# Design review: a minibinder for an Acidithiobacillus BRO-N protein

The target is a BRO-N domain-containing protein from Acidithiobacillus.

Target sequence: MGNAQHGPAVHIWRIAFQDMEMRTTSSDGIHVWIAQDDVMEALQIPDPAYALKSVAAEDRATLSLGTDAPDDESEPADLPLINEIAVYEIMARFPTMPAEAFKTWLMQLRHFYFEIVTHADEGTDEGAVTLQ

Starting binder: QIIEGGRTLLFIVTIYLKVKKKDVLKLIREHERRLKKTKPAVKEFMGLSPKAELELELRPRTYYNKNGDLILKIDAFFFFIN

Here is the predicted structure of the unmutated complex.
């Protein structure tokens, strides 16, 4: 159920995990997407390229943010994302110290997005989180 | 966690929209209204009482990108009032 009147909006929620700020988004409230680099840092993955090697293409995405914001800090042109399925698989393969806390946080994050995307919005309400 | 002027920053949302100039104020108000509806979920995520007082502050701005499109950027801040 899309909002065709204004084109899609990009919503990035920056939500804390311990002392880190995690860049997150969700368009459907069912899959959550987290900045790839933020996940690797939070889970203390020693070899991120190796960890990402087996992640399925459908569990990876790139969010285009543009590079032309005029503020003091350039926005990234692209933001690589992975979804919760990829994160669960990575934690199973690389059970680092933060993994148990991250599992709890991720479960809370999934519930949060389900609440704000699917239950607060019925129909064409622009309050839904949208990916571009 | 960031503390600012007797309040604690909980969540930041950054919103980008390609807009027409005539729609800017309307869209800011519409996004503010929609974000206010998310306050209960924010409180639940943070483990706050349903009675907790949250303040929502929007910092909208517009600019023209390199293609000449008018972009509305909204930084929205959710604060817990201490």
């Amino acid at each position: 159920m899309g909002n065709a009147q204004h084109g899609p909006a990009v919503h990035i929620w920056r939500i804390a995990f311990q002392d880190m700020e995690m860049r997150t988004t969700s368009s459907d409230g069912i899959h959550v997407w987290i900045a790839q680099d933020d996940v690797m840092e939070a889970l203390q993955i020693p070899d991120p390229a190796y960890a990402l090697k087996s992640v399925a293409a459908e569990d990876r995405a790139t969010l285009s943010l543009g590079t032309d914001a005029p503020d003091d800090e350039s926005e990234p042109a692209d933001l690589p994302l992975i979804n919760e399925i990829a994160v669960y698989e990575i934690m199973a393969r690389f059970p680092t110290m933060p993994a148990e806390a991250f599992k709890t946080w991720l479960m809370q994050l999934r519930h949060f997005y389900f609440e704000i995307v699917t239950h607060a919005d019925e129909g064409t309400d622009e309050g839904a989180v949208t990916l571009q | 966690q960031i503390i600012e002027g007797g309040r604690t920053l909980l969540f930041i949302v950054t919103i980008y929209l390609k807009v027409k100039k005539k729609d800017v104020l309307k869209l800011i108000r519409e996004h503010e209204r929609r974000l206010k509806k998310t306050k209960p979920a924010v409180k639940e995520f943070m483990g706050l009482s349903p009675k907790a007082e949250l303040e929502l502050e929007l910092r909208p701005r517009t600019y023209y990108n390199k293609n000449g499109d008018l972009i509305l950027k909204i930084d929205a801040f959710f604060f817990f009032i201490n």

Every structure and binding outcome here is a computed prediction, and none comes from a laboratory measurement.

## The binder's strands and the target's acidic residues

Step 1 is Y63V, in the binder's third strand, where the tyrosine rests against target D68 and A69. The result is a large predicted loss, so the change is dropped and the start remains the best design so far. The variant has no reliable placement on the target, perhaps because valine is too short to cover the surface the ring reaches.

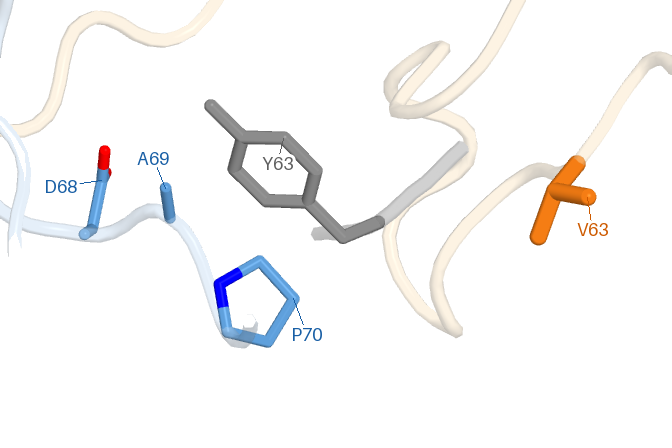
Y63V laid onto the earlier design's pose near target D68, A69 and P70, with the old side chain gray, the new one orange and target residues blue. These views use one predicted model apiece and draw its polar contacts as dashes; some don't hold up in repeat predictions, and the text doesn't count them.

Step 2 makes Y16V in the second strand. Binder Y16 shares a backbone hydrogen bond with target V10, and it touches and hydrogen-bonds to target E75. A large predicted loss follows, with the binding geometry left uncertain. Valine suits a strand and can make the same backbone bond, so the missing tyrosine side chain is the likelier cause.

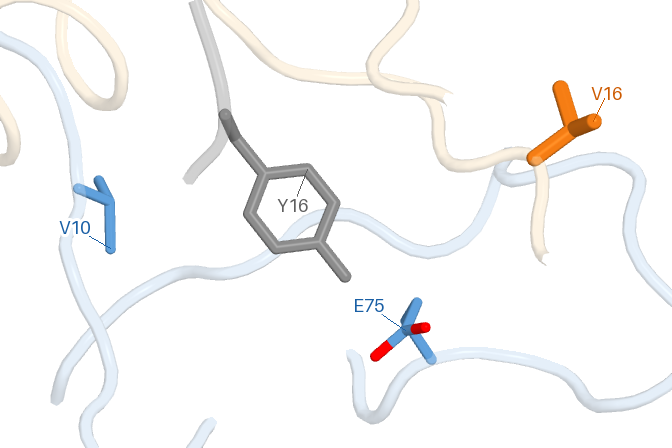
Y16V overlaid on the earlier pose, with target V10 and E75.

## The binder's first helix and the aromatic patch

Step 3 combines R34K and R61P. Binder R34, in the first helix, hydrogen-bonds to the backbone of target T124 and lies against D125, while binder R61, in the third strand, has no lasting target contact. The pair gives a large predicted loss and no dependable complex. Lysine may lack arginine's reach, or proline may distort the strand; the two effects cannot be separated.

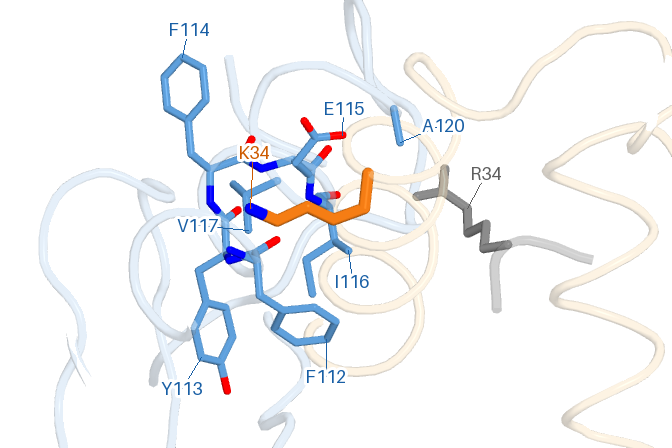
R34K on the earlier pose, with target F112 through V117 and A120.

Step 4 pairs H31Y with R61E. Binder H31 only grazes target A9 and H11 from the helix, and binder R61 again has no steady partner. The predicted loss is large, and the binder's position is unresolved. Tyrosine could crowd the helix, or glutamate could be repelled by the acidic target. This step and the previous one both remove R61, but neither tests it alone.

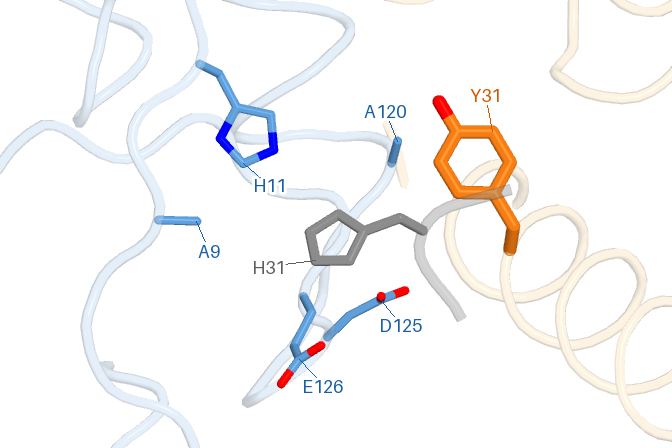
H31Y on the earlier pose, with target A9, H11, A120, D125 and E126.

Step 5, F45K, changes a helix residue whose ring nestles among target I15, Q108 and F112. It brings a large predicted loss, and no trustworthy arrangement emerges. The patch is mostly nonpolar, so lysine probably gives up the ring's close fit while putting a charge where little can offset it.

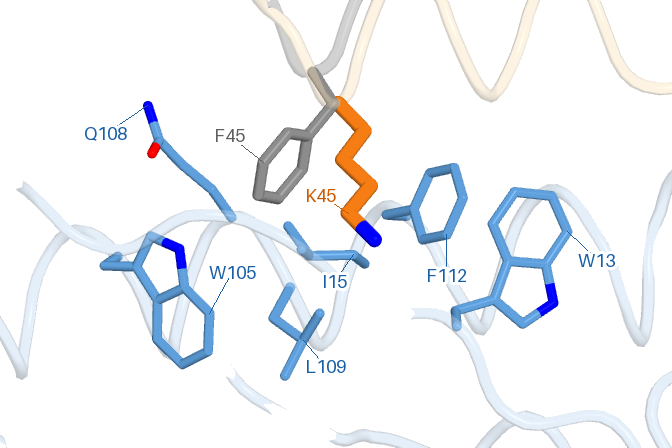
F45K on the earlier pose, among target W13, I15, W105, Q108, L109 and F112.

In step 6, F78G replaces a fourth-strand ring that leans on target W13. The outcome is a large predicted loss, without a settled binding mode. Glycine plausibly leaves a gap beside the tryptophan, and its flexibility may also loosen the binder's sheet. The start is still the best design so far.

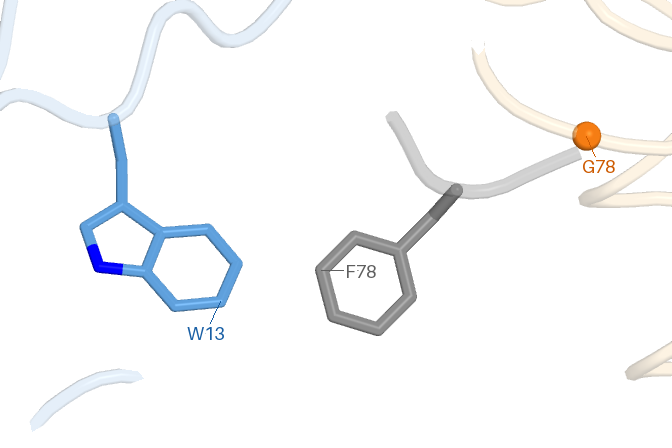
F78G on the earlier pose, beside target W13.

## The paired strands and their surroundings

Step 7 makes I12D and L27Y. Binder I12 pairs through its backbone with target R14, and binder L27, in the helix, touches target H6. Together the changes produce a large predicted loss, and the variant cannot be placed reliably. Although aspartate might attract the arginine, it is a poor strand former, and tyrosine may be too bulky for its site. Either could be responsible.

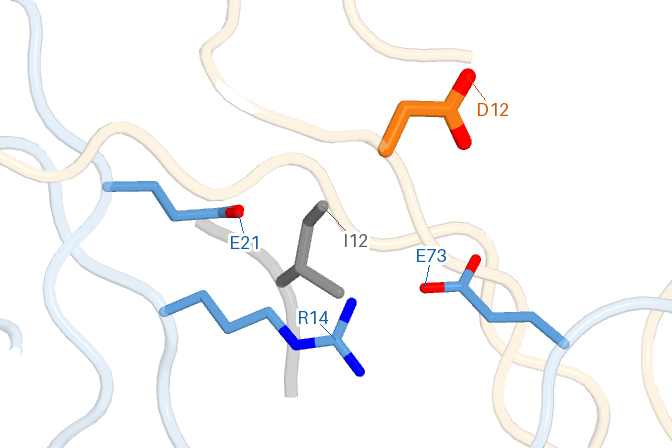
I12D on the earlier pose, with target R14, E21 and E73.

Step 8 joins V13W to E44T. Binder V13 sits against target W13, while binder E44 hydrogen-bonds to target H111 close to the like-charged E115. Here too the predicted loss is large and the complex ill defined. Any relief of repulsion seems outweighed, possibly by tryptophan crowding the strand pair or by loss of the bond to H111.

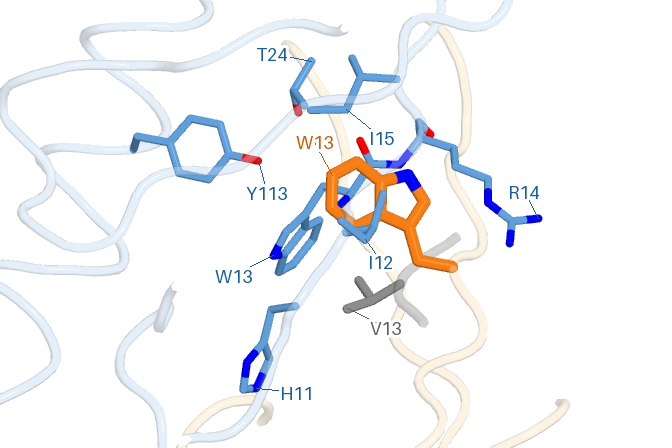
V13W on the earlier pose, with target H11 through I15, T24 and Y113.

Step 9 brings L17V and F45S. Binder L17 touches target A9, and binder F45 meets target I15, Q108 and F112. The variant shows a large predicted loss and no clear docking position. Serine would leave the nonpolar patch uncovered, which agrees with the F45K result, though L17V may contribute.

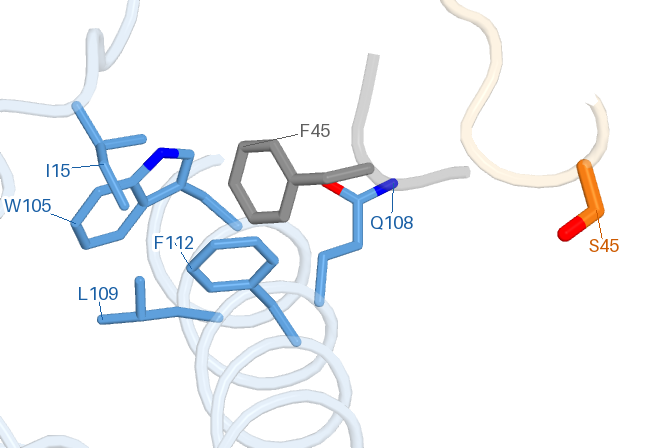
F45S on the earlier pose, with target I15, W105, Q108, L109 and F112.

Step 10 is L27K alone, at the helix's contact with target H6. A large predicted loss results, and the lysine's contacts cannot be read with confidence. With the tyrosine variant in mind, a compact nonpolar side chain may fit best here, whether for the contact or for the binder's own fold.

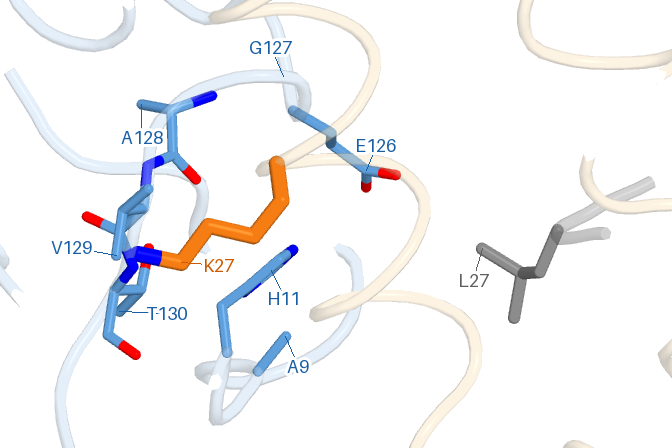
L27K on the earlier pose, with target A9, H11 and E126 through T130.

Step 11 makes K73H in the fourth strand, where the lysine just brushes target E75. The change causes a large predicted loss and leaves the binder's placement in doubt. So faint a contact does not explain this, although losing a positive charge near acidic target residues may matter.

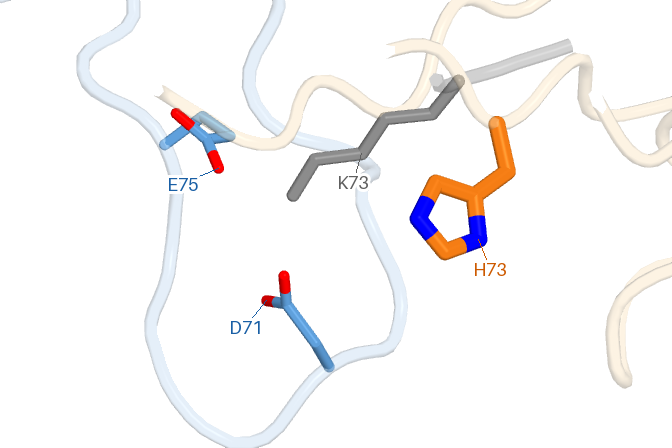
K73H on the earlier pose, near target D71 and E75.

Step 12 is T14I. Binder T14 pairs with the backbone of target I12 and also hydrogen-bonds to target R14. The prediction is a large loss, with no convincing bound structure. Isoleucine keeps the branched shape that strands favor, which points to the missing hydroxyl or the extra bulk as a possible cause.

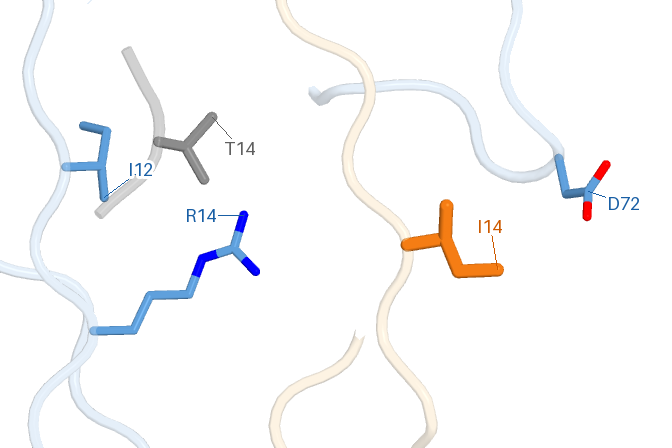
T14I on the earlier pose, with target I12, R14 and D72.

Step 13 combines T14R and F45V, changing the threonine bonded to target I12 and R14 and the ring beside target I15, Q108 and F112. This is a large predicted loss, and the geometry is again unreliable. Arginine may crowd or repel target R14, and valine, like lysine and serine, probably cannot fill the ring's space. Their shares are unknown.

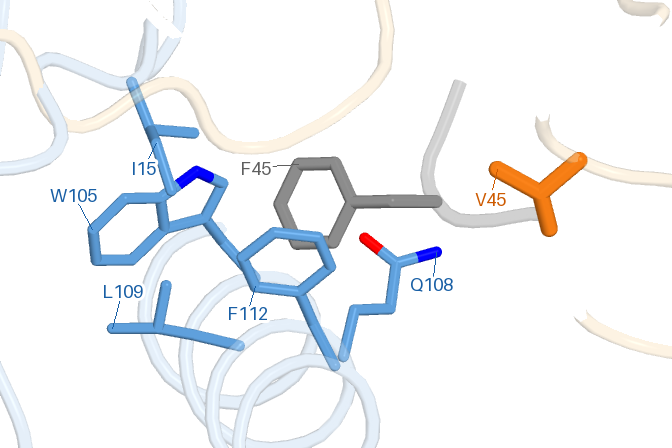
F45V on the earlier pose, with target I15, W105, Q108, L109 and F112.

Step 14 places H31R and L35F on neighboring turns of the helix. Binder H31 skims target A9 and H11, and binder L35 presses on target W13. The combination yields a large predicted loss with no well-defined complex. Both replacements are larger, so either might keep the helix from settling against the target.

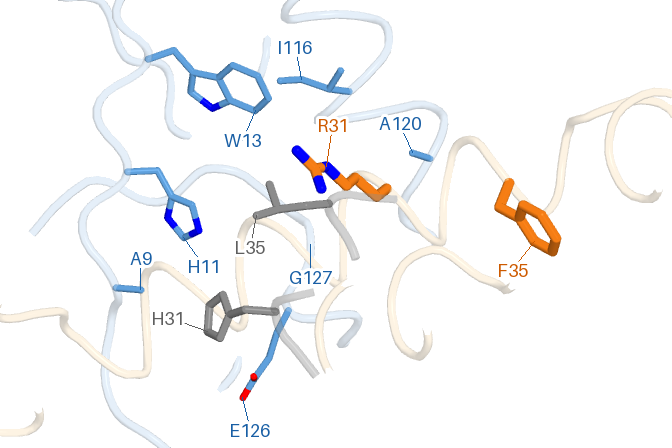
H31R and L35F on the earlier pose, with target A9, H11, W13, I116, A120, E126 and G127.

Step 15, still made on the start, is F11M. This second-strand phenylalanine lies against target W13, I15 and F112. The change gives a large predicted gain, and the variant becomes the best design so far. Methionine touches the same residues, while binder Y16 loses its hydrogen bond and contact with target E75. The contacts alone do not explain the gain. One inference is that a flexible nonpolar chain fits between the target's rings more comfortably than another rigid ring. The E75 interaction also appears dispensable.

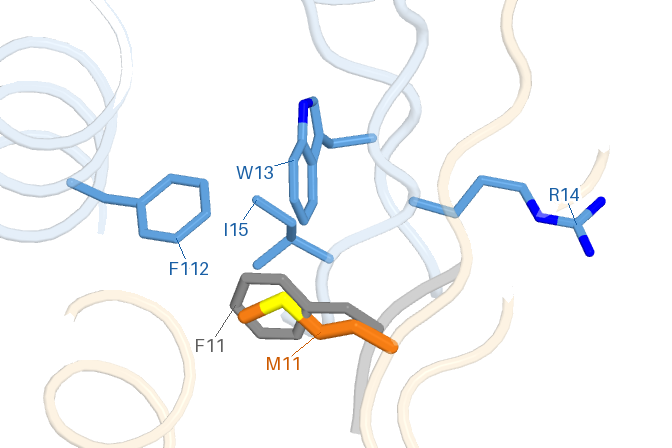
F11M with target W13, R14, I15 and F112.

## The target's N-terminal stretch and the interface rim

Step 16 adds K20R and D23A to the F11M design. Binder K20, in a loop, makes glancing contact with target A4, and binder D23, in the first helix, has no consistent contact. The outcome is a large predicted loss with an uncertain placement, and neither change is kept. The old contacts offer little explanation; an effect on the binder's own loop and helix is possible.

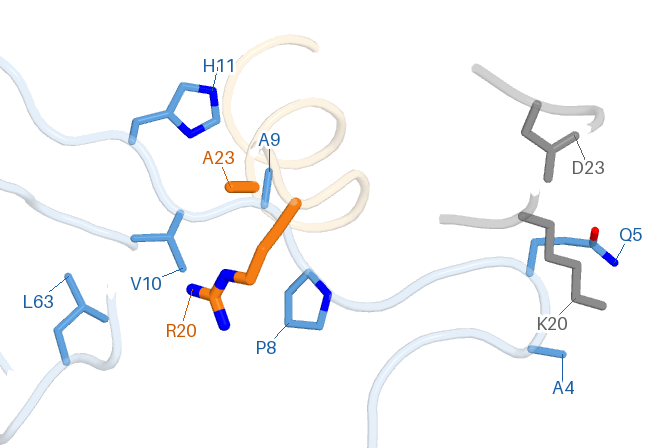
K20R and D23A on the earlier pose, with target A4, Q5, P8 through H11 and L63.

Step 17 is I12S. In the best design so far, binder I12 both pairs with the backbone of target R14 and rests against that residue. Serine brings a large predicted loss, and no credible complex forms in the model. Like the aspartate tried earlier, it favors a strand less than isoleucine does and offers less nonpolar surface, which may weaken the pairing.

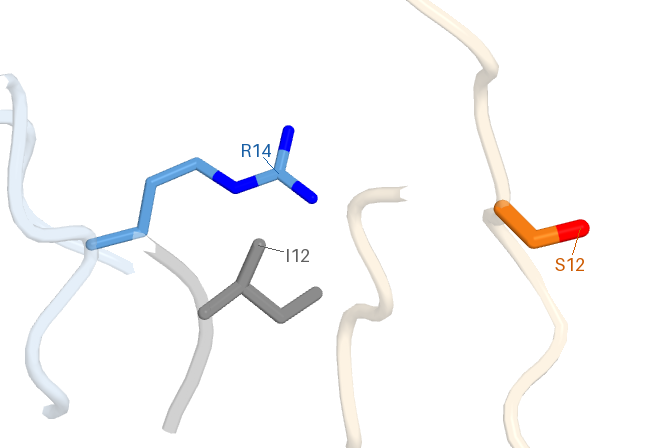
I12S on the earlier pose, beside target R14.

Step 18 makes K73E at a lysine that now lightly touches target D68. The predicted loss is large and the binder finds no firm position, so the F11M design stands. Histidine and glutamate both give up a dependable positive charge here, which suggests a longer-range attraction to the target's acidic loop. Glutamate may add repulsion as well.

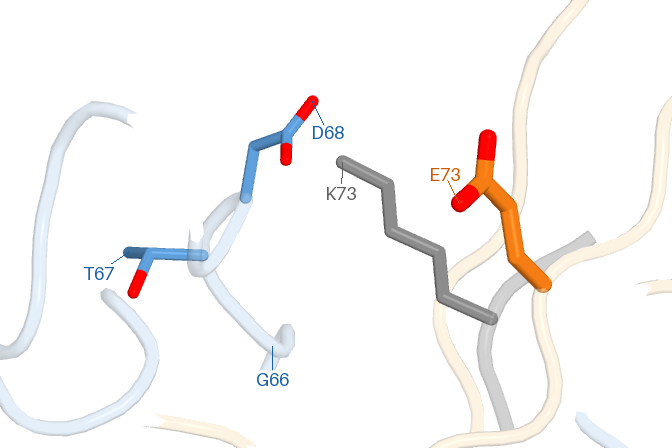
K73E on the earlier pose, near target G66, T67 and D68.

Step 19 combines L17Q and F79W. Binder L17 touches target A9, while binder F79, in the fourth strand, has no regular contact with the target. The pair gives a predicted gain, more modest than that of F11M, and both changes are carried forward. Binder Q17 keeps the A9 contact and adds hydrogen bonds to target H6 and the backbone of G7. Binder V13 now also meets target H11 and I12, while binder W79 forms no steady contact. Glutamine's polar tip, which leucine and valine lack, may secure this end of the strand pair. Neither change is tested alone, however, and W79 could act through the binder's fold.

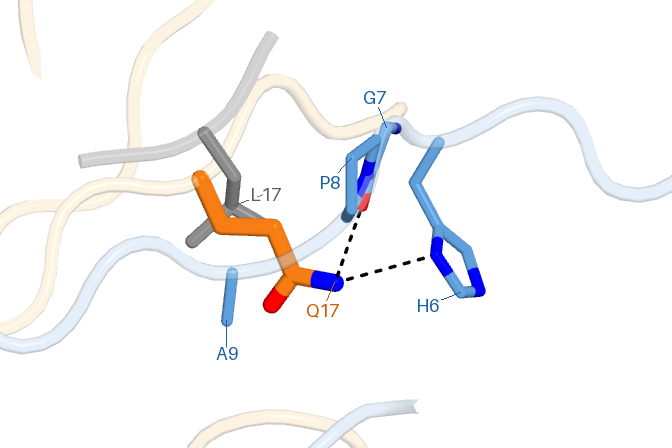
L17Q with target H6, G7, P8 and A9.

## The whole interface

The best design overall carries F11M, L17Q and F79W. It shows a large predicted gain over the start, and its interface is modelled with confidence.

Final binder: QIIEGGRTLLMIVTIYQKVKKKDVLKLIREHERRLKKTKPAVKEFMGLSPKAELELELRPRTYYNKNGDLILKIDAFFWFIN

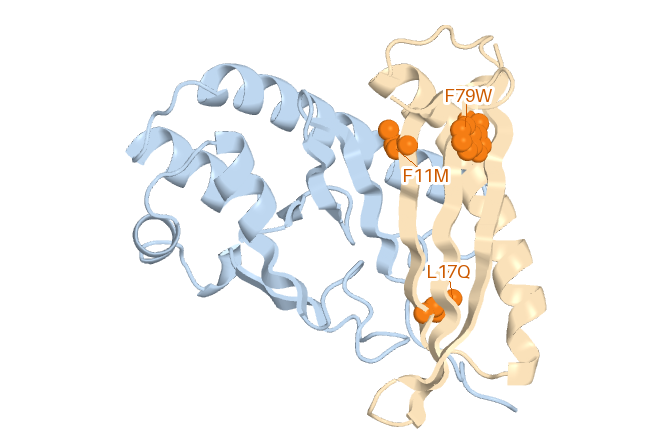
The final complex, with the target pale blue, the binder pale orange and the changed side chains M11, Q17 and W79 as orange spheres.

The predictions favor a binder that lays a strand alongside the target's N-terminal strand and the loop leading into it. Binder I12, T14, Y16 and K18 make backbone hydrogen bonds with target R14, I12, V10 and G7, respectively. Their side chains appear to matter too: isoleucine is preferred to small polar residues at binder position 12, threonine to isoleucine at 14, and tyrosine to valine at 16. At 17, a glutamine that reaches target H6 and G7 is favored, at least in company with W79.

They also favor close nonpolar cover for target W13, I15 and F112. On the binder, this means flexible methionine at 11 and aromatic rings at 45 and 78, with V13, L35, T38, A41 and V42 filling in around them. At the rim, the preferred binder keeps leucine at 27 beside target H6, tyrosine at 63 along the target loop from L65 to D68, and a positive charge at 73. Binder R61 forms a salt bridge with target D68 in the final model.

The predictions argue against stripping the rings from binder positions 16, 45, 63 and 78, putting lysine at 27 or 45, and removing the positive charge at 73. Extra bulk at 13, 31 or 35 and replacements at 61 also look unfavorable, though that evidence comes only from paired changes.